# Editing a minibinder against a Veneridae CD209 antigen-like protein

A tryptophan sits on a short helix of the target, a CD209 antigen-like protein from Veneridae, with a threonine, a tyrosine and loop methionines nearby. An 89-residue helical minibinder faces this patch. All structures and binding outcomes here are computed rather than measured.

Target sequence: MESMRIILICGFFFPLAVPSCPNGWVTHNGNCYHFSHDVEDWTGAYTMCKILGGQLLELEDATESNFISSQVNISGKTYWIGLSDVNEEGTWVWMTSMTKLSVTNWSPGEPTATNGNHDIENCVVIYNKNGMWNDASCAHMNFYICETSDESSEIVG

Starting binder: DIIDSLVKIKDPGYSVFYVVLLYQLLDIEKDPETRELIEEMIADFEELKALAREAEEDEENKEEIKEEIEEVKDIMQEKLQKLKKLIEQ

Structure prediction before any mutation:
């Protein structure tokens, strides 16, 4: 009876489902995360994540947010994430999924008020000093965090 | 509609939305000619960013660099119209 073999294959998981993160990526709760060693502006970071086979980080829940904050606190670096209000000032959207926030982790006093500075601070970093979110100019050069699912070892990267 | 959103962007050289929309199209488009055009437009966007940075750093050649920027923008607009036709057929 080969039906049990088909179940393993039909799930698109081989029995050798490696921890399916590329070398140097961090595995957490079924996802893979790349904390970059190079800096880019926001659109460069977005492009690099796509080239690496993933996407610029989008935070889906508090567990993921807490994990990422702990990693940022360890590295001591500031990282771009996939959040922006460029399409509508004051309306923060995860740019790949085009979804609004379901979890927040803004630093105290952030995001910057919708006057004056909001015209130049339309992108979001996870800040190295507290692991929380700050809005920043999309033209600034920062490290970046990419993510991809580890459901398949065939996810490019 | 992704292509309609792209057409509405008036200054592609500084729009984070522009590059995001191009990658969204690349994720769904399968036609090799269409995919190649999208990849060219992403490269044009990167060229605009590089020229904009160069214009801020090189005051002596700033006007020549601005002319290059406008030429790249014209090329990007032409490619956008071609892209629209390819997707709508």
């Amino acid at each position: 009876m080969e039906s049990m073999r088909i179940i393993l294959i039909c799930g698109f998981f081989f029995p050798l489902a490696v921890p399916s993160c590329p070398n140097g990526w961090v595995t957490h709760n079924g996802n893979c995360y790349h904390f970059s060693h190079d800096v880019e502006d926001w659109t460069g970071a977005y492009t690099m994540c796509k080239i690496l086979g993933g996407q610029l980080l989008e935070l889906e829940d508090a567990t993921e947010s807490n994990f990422i904050s702990s990693q940022v606190n360890i590295s001591g670096k500031t990282y771009w994430i996939g959040l922006s209000d460029v399409n509508e000032e004051g309306t923060w959207v995860w740019m790949t999924s085009m979804t609004k926030l379901s979890v927040t982790n803004w630093s105290p006093g952030e995001p910057t008020a919708t006057n004056g500075n909001h015209d130049i601070e339309n992108c979001v970093v996870i800040y190295n000093k507290n692991g929380m979110w700050n809005d920043a100019s999309c033209a600034h050069m920062n490290f970046y965090i990419c993510e991809t699912s580890d459901e398949s070892s065939e996810i490019v990267g | 509609d992704i292509i309609d959103s792209l057409v509405k962007i008036k200054d592609p050289g500084y729009s984070v939305f522009y590059v995001v929309l191009l990658y969204q199209l690349l994720d769904i488009e399968k036609d090799p000619e269409t995919r190649e055009l999208i990849e060219e437009m992403i490269a044009d966007f990167e060229e605009l960013k590089a020229l904009a940075r160069e214009a801020e750093e090189d005051e002596e050649n700033k006007e020549e660099i601005k002319e290059e920027i406008e030429e790249v923008k014209d090329i990007m607009q032409e490619k956008l119209q071609k892209l629209k036709k390819l997707i709508e057929q």

The binder begins with its second helix across the site and its third helix alongside. Each trial edits the best design so far.

## Trial 1

Valine 16 to threonine and aspartate 27 to glutamate alter the binder's second helix. Val16 rests on target Trp42, Thr43, Val86 and Cys138; Asp27 forms a salt bridge with target Lys50. Set against the starting design, the variant's predicted binding is inferior.

Thr16 loses Val86, and Glu27 only grazes Lys50. A hydroxyl may suit this largely nonpolar spot poorly, and the longer acid may misplace its charge.

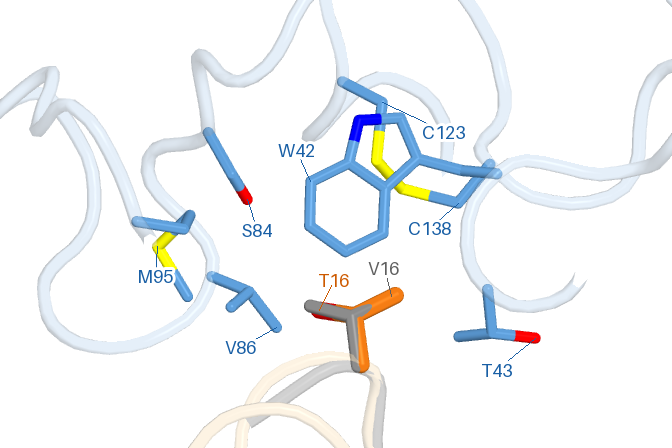
Valine 16 to threonine near target Trp42, Thr43, Val86 and Cys138, with the old side chain gray, the new one orange and target residues blue. Throughout, dashed lines are the polar contacts of just the one model drawn; the text follows the consensus of the predictions, so the two can differ.

## Trial 2

The edits are valine 16 to leucine and valine 19 to methionine. Both valines touch target Thr43, and Val16 also meets Trp42. According to the prediction, the variant binds worse than the best design so far.

Leu16 keeps valine's partners and Met19 adds target Tyr46, but binder Tyr23 comes off target Lys50. The extra bulk may nudge the helix out of position.

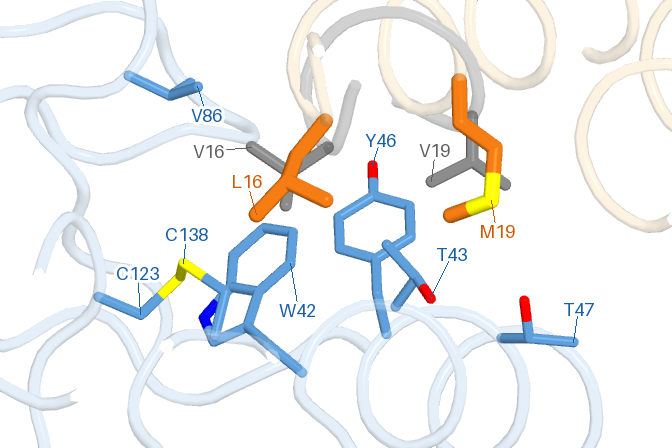
Valine 16 to leucine and valine 19 to methionine near target Trp42, Thr43 and Tyr46.

## Trial 3

This trial combines phenylalanine 17 to threonine, tyrosine 23 to glutamate and glutamate 46 to lysine. Phe17 covers target Asn87, Met95 and Met98; Tyr23 lies against target Tyr46, Thr47 and Lys50; Glu46, on the third helix, brushes Thr47. In summary, predicted binding moves sharply downward.

The binder gets no reliable placement. Losing both aromatic rings plausibly strips away much of its packing, though the charge reversal may contribute.

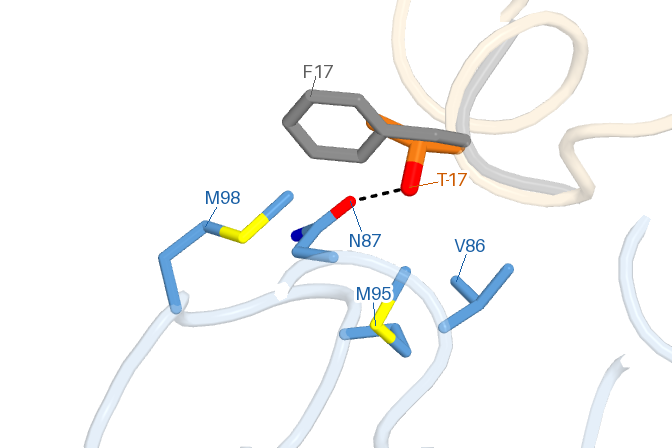
Phenylalanine 17 to threonine near target Asn87, Met95 and Met98.

## Trial 4

Valine 20 to glutamate comes with aspartate 27 to asparagine. Val20 nestles among target Trp42, Tyr46 and Met95, while Asp27 pairs with target Lys50. Against the best design so far, computed binding is far inferior.

No dependable complex emerges. Burying a charge among nonpolar groups is probably costly, and neutral asparagine cannot make the salt bridge.

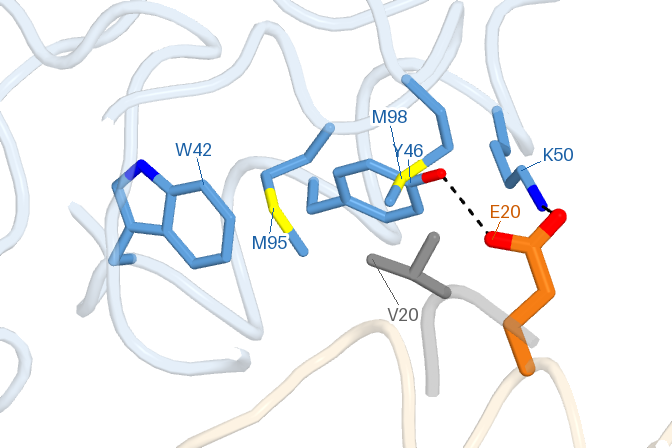
Valine 20 to glutamate near target Trp42, Tyr46 and Met95.

## Trial 5

The edits are valine 20 to leucine and leucine 21 to phenylalanine. Val20 fills the space by target Trp42, Tyr46 and Met95; Leu21 skims target Met98. The prediction has this variant binding worse than the best design so far.

Leu20 keeps the same neighbours, but Phe21 finds no lasting partner. Binder Phe17 leaves both target methionines, and binder Gln24 loses its hydrogen bond to the target's Thr96 backbone. Larger side chains may prop the helix away from this loop.

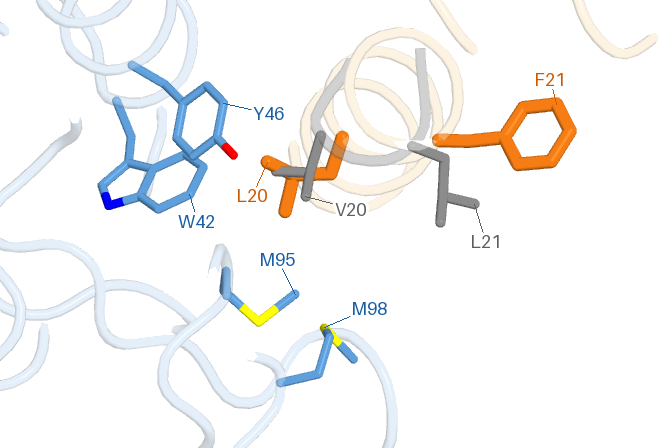
Valine 20 to leucine and leucine 21 to phenylalanine near target Trp42, Tyr46, Met95 and Met98.

## Trial 6

Valine 20 to phenylalanine joins glutamate 46 to glutamine. Val20 meets target Trp42, Tyr46 and Met95, whereas Glu46 hardly reaches target Thr47. The direction of predicted binding is steeply downward.

The binder's position becomes uncertain. A ring may be too large for valine's space, although neither edit is tested alone.

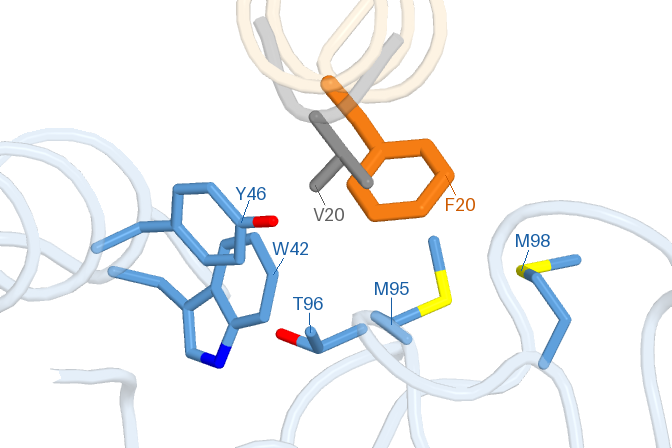
Valine 20 to phenylalanine near target Trp42, Tyr46 and Met95.

## Trial 7

The edits are tyrosine 14 to arginine and tyrosine 23 to histidine. Tyr14, in a binder loop, has no steady contact; Tyr23 leans on target Tyr46, Thr47 and Lys50. Set against the best design so far, the variant's predicted binding is superior, and both edits are carried forward.

His23 preserves that packing and hydrogen-bonds to Thr47, so a compact polar ring seems to suit this partly polar surface. Arg14 grazes target Glu121, where binder Val16 gains packing and a backbone hydrogen bond. Binder Gln24 releases target Thr96. Either edit could explain the gain.

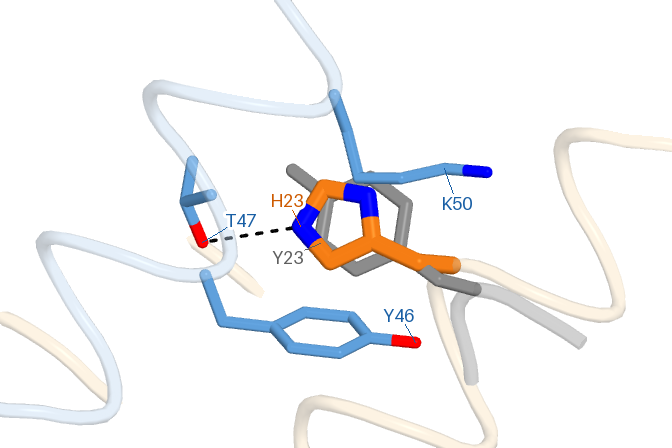
Tyrosine 23 to histidine near target Tyr46, Thr47 and Lys50.

## Trial 8

Arginine 14 to asparagine accompanies valine 20 to isoleucine. Arg14 lightly touches target Glu121, and Val20 sits against target Trp42, Tyr46 and Met95. According to the prediction, the variant binds worse than the best design so far.

Ile20 retains those partners, Asn14 makes no steady contact, and binder Val16 loses Glu121. Removing a positive charge near that acid, or crowding position 20, could be responsible.

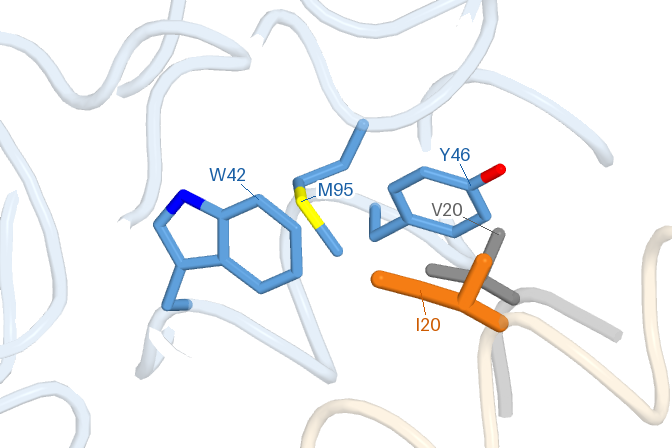
Valine 20 to isoleucine near target Trp42, Tyr46 and Met95.

## Trial 9

Phenylalanine 45 to leucine and glutamate 46 to isoleucine change the third helix. Phe45 presses on target Thr43; Glu46 skims Thr43 and Gly44. In summary, predicted binding goes down.

Leu45 holds no steady contact, Ile46 just brushes target Thr47, and binder Val16 loses target Glu121. Leucine may lack the ring's reach.

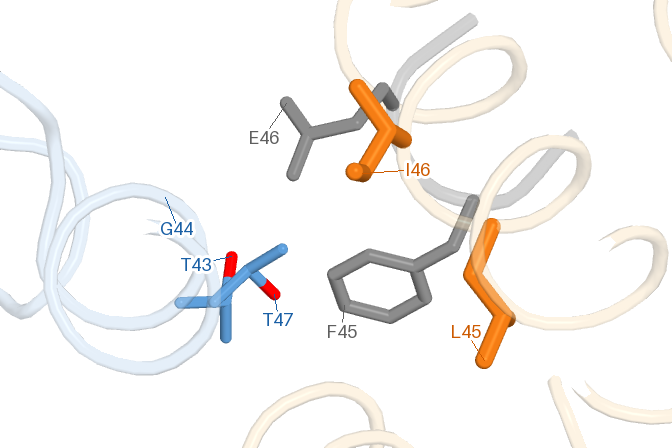
Phenylalanine 45 to leucine and glutamate 46 to isoleucine near target Thr43, Gly44 and Thr47.

## Trial 10

The edits are serine 15 to proline, glutamate 56 to alanine and glutamine 77 to methionine. Of the old residues, only Ser15, just before the second helix, touches the target, faintly at Glu121. Compared with the best design so far, modelled binding is inferior.

Pro15 packs against Glu121, but binder Phe17 leaves target Met95 and Met98. Proline's rigid backbone may redirect the start of the helix.

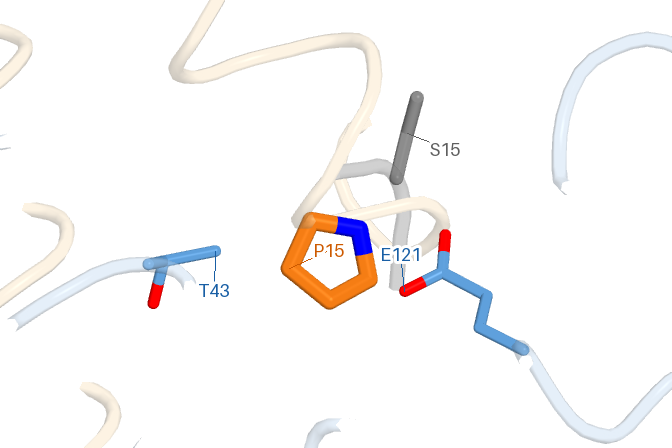
Serine 15 to proline near target Thr43 and Glu121.

## Trial 11

Valine 16 to tyrosine is paired with lysine 49 to arginine. Val16 contacts target Trp42, Thr43, Glu121 and Cys138; Lys49, on the third helix, forms a salt bridge with target Asp41 and a hydrogen bond with Thr43. The variant is predicted to bind far worse than the best design so far.

No credible binding arrangement appears. Since arginine keeps the charge, an oversized tyrosine is the likelier cause.

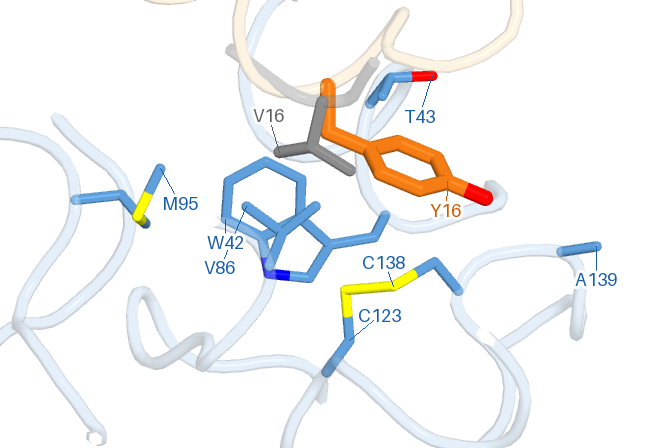
Valine 16 to tyrosine near target Trp42, Thr43 and Cys138.

## Trial 12

This trial makes serine 5 to glutamine, lysine 49 to glutamine and glutamate 68 to glutamine. Ser5 and Glu68 have no steady target contacts; Lys49 engages target Asp41 and Thr43. The direction of predicted binding is upward, and all three edits are carried forward.

Gln49 only grazes target Asp41, Thr43 and Ala139, while Gln5 and Gln68 remain off the interface. Binder Glu46 now packs against and hydrogen-bonds to Thr43, and binder Val16 trades target Glu121 for Cys123. Closer seating may outweigh the lost salt bridge, but no edit is isolated.

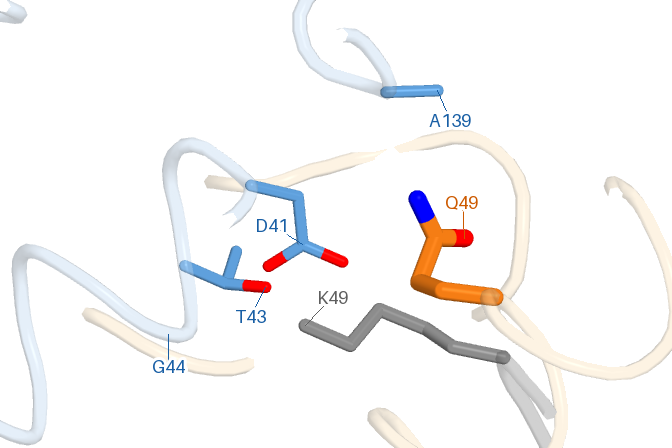
Lysine 49 to glutamine near target Asp41, Thr43 and Ala139.

## Trial 13

The edits are proline 12 to arginine and glutamate 46 to methionine. Pro12, in a loop, has no steady contact. Glu46 hydrogen-bonds to target Thr43 and the Gly44 backbone, despite nearby, like-charged Asp41. Set against the best design so far, predicted binding is inferior.

Arg12 gains a salt bridge to Asp41 and touches target Ala139. Met46 merely rests on Gly44, binder Val16 loses target Thr43 and Cys123, and binder Phe17 loses target Met95. The new charge pair apparently cannot repay the lost hydrogen bonds and packing.

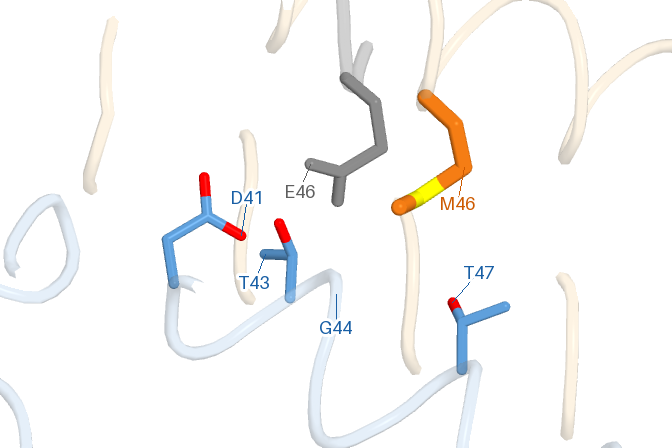
Glutamate 46 to methionine near target Asp41, Thr43 and Gly44.

## Trial 14

Lysine 8 to glutamate, serine 15 to proline and phenylalanine 17 to alanine come together. Lys8 has no lasting contact, Ser15 brushes target Val86, and Phe17 spans target Asn87, Met95 and Met98. According to the prediction, the variant binds far worse than the best design so far.

Pro15 meets target Glu121, Ala17 reaches neither methionine, and binder Val16 loses target Cys123. Removing the ring probably leaves the methionine patch uncovered, though the other edits may contribute.

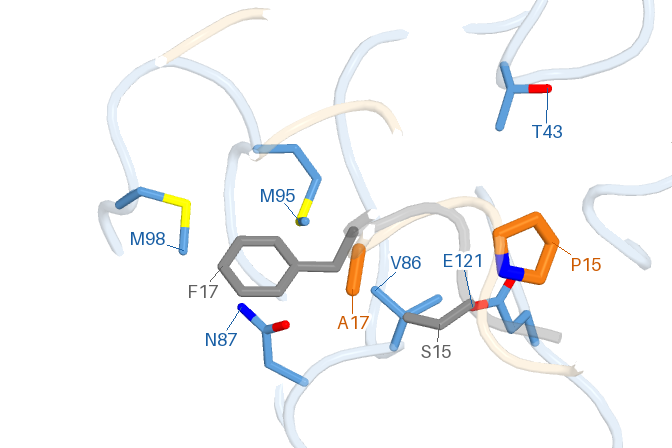
Phenylalanine 17 to alanine and serine 15 to proline near target Asn87, Met95, Met98 and Glu121.

## Trial 15

Arginine 14 to tyrosine, histidine 23 to tyrosine and glutamine 68 to glutamate restore starting residues. Arg14 grazes target Val86, His23 lies on target Tyr46, Thr47 and Lys50, and Gln68 has no steady contact. In summary, predicted binding falls steeply.

Tyr23 matches histidine's contacts, including the Thr47 hydrogen bond, while Tyr14 and Glu68 hold none. The contacts do not explain so large a drop, and they caution against crediting that bond for the earlier gain.

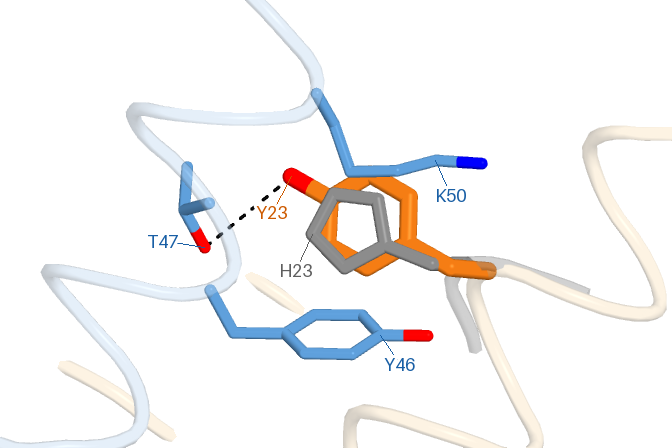
Histidine 23 to tyrosine near target Tyr46, Thr47 and Lys50.

## Trial 16

The edits are valine 20 to isoleucine, aspartate 27 to methionine and glutamate 46 to glutamine. Val20 touches target Trp42, Tyr46 and Met95, Asp27 pairs with target Lys50, and Glu46 bonds to target Thr43 and Gly44. Against the best design so far, computed binding is far inferior.

Ile20 keeps its partners, but Met27 only skims Lys50, Gln46 only skims target Thr47, and binder Val16 loses target Cys123. Giving up both polar anchors is a likely cost.

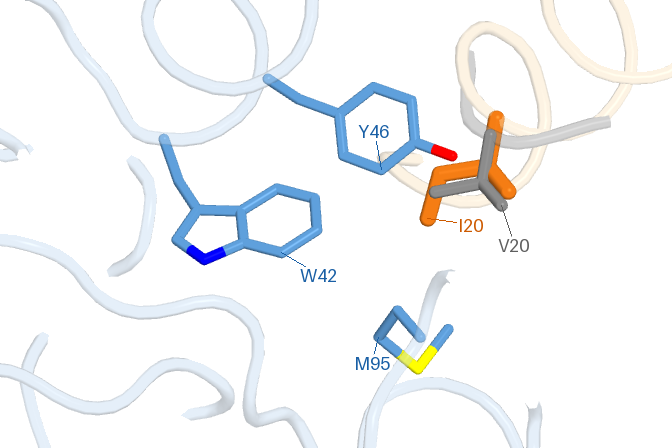
Valine 20 to isoleucine near target Trp42, Tyr46 and Met95.

## Trial 17

Histidine 23 to serine comes with glutamine 24 to tyrosine. His23 covers target Tyr46, Thr47 and Lys50; Gln24 now has no steady partner. The prediction has the variant binding far worse than the best design so far.

Ser23 retains only Lys50, while Tyr24 hydrogen-bonds to the target's Thr96 backbone. That bond seems a poor exchange for the ring's packing.

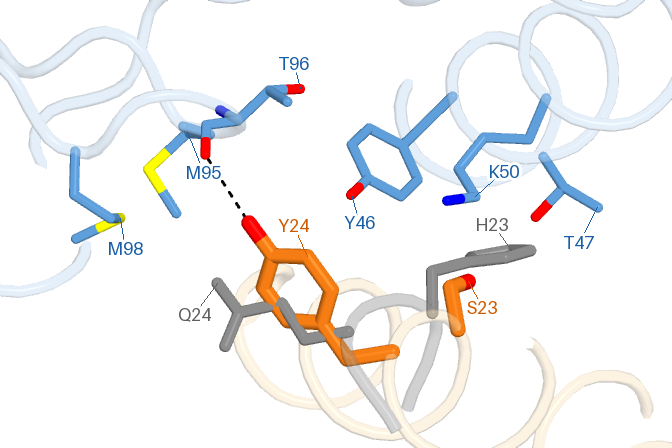
Histidine 23 to serine and glutamine 24 to tyrosine near target Tyr46, Thr47, Lys50 and Thr96.

## Trial 18

The edits are isoleucine 3 to valine, serine 15 to proline and lysine 85 to glutamate. Ser15 brushes target Val86; the others have no steady target contact. The direction of predicted binding is downward.

Pro15 grazes target Thr43 and Glu121, and binder Arg14 bonds to the Val86 backbone. However, binder Phe17 loses both target methionines and binder Phe45 loses Thr43. As in trial 10, proline may be shifting the helix.

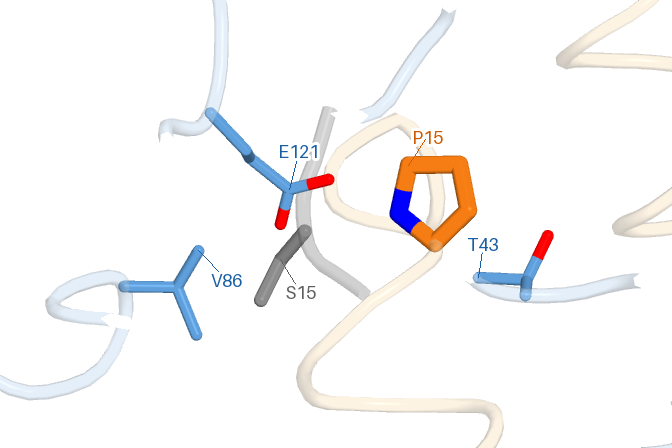
Serine 15 to proline near target Thr43, Val86 and Glu121.

## What this target wants

The best design overall comes from trial 12 and carries Gln5, Arg14, His23, Gln49 and Gln68. It is predicted to bind far better than the start, with a confidently modelled interface.

Final binder: DIIDQLVKIKDPGRSVFYVVLLHQLLDIEKDPETRELIEEMIADFEELQALAREAEEDEENKEEIKEQIEEVKDIMQEKLQKLKKLIEQ

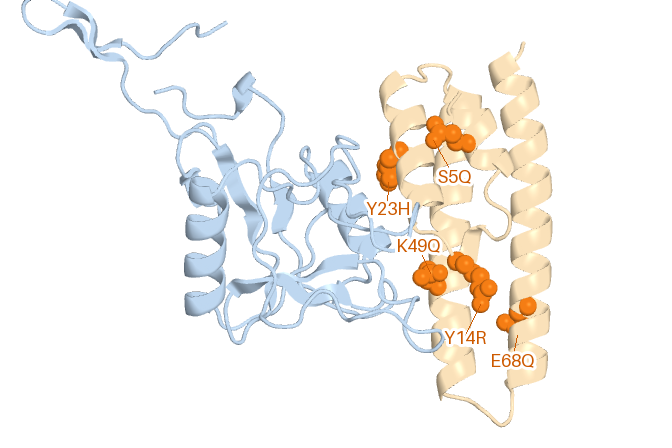
The final complex, with the target pale blue, the binder pale orange and side chains that differ from the start as orange spheres.

The predictions favor small nonpolar residues at the centre of the binder's second helix: Val16 and Val20 flanking target Trp42, and Val19 on target Thr43. They favor rings around that centre, with Phe17 over target Met95 and Met98, His23 against target Tyr46 and Thr47, and Phe45 on Thr43.

At the edges, they favor acids: Asp27 paired with target Lys50, and Glu46 hydrogen-bonded to target Thr43 and Gly44. In the final model, binder Arg53 pairs with target Asp41 and packs on Met141. Arg14 and Gln49 belong to the improved designs, but their separate contributions are unknown.

The predictions disfavor variants with larger or polar residues at binder positions 16 and 20, lost rings at 17, 23 or 45, proline at 15, or replacements for the acids at 27 and 46. Because edits came in groups, these are patterns rather than isolated effects. Across them, a new peripheral contact does not appear to compensate for disturbing the central packing.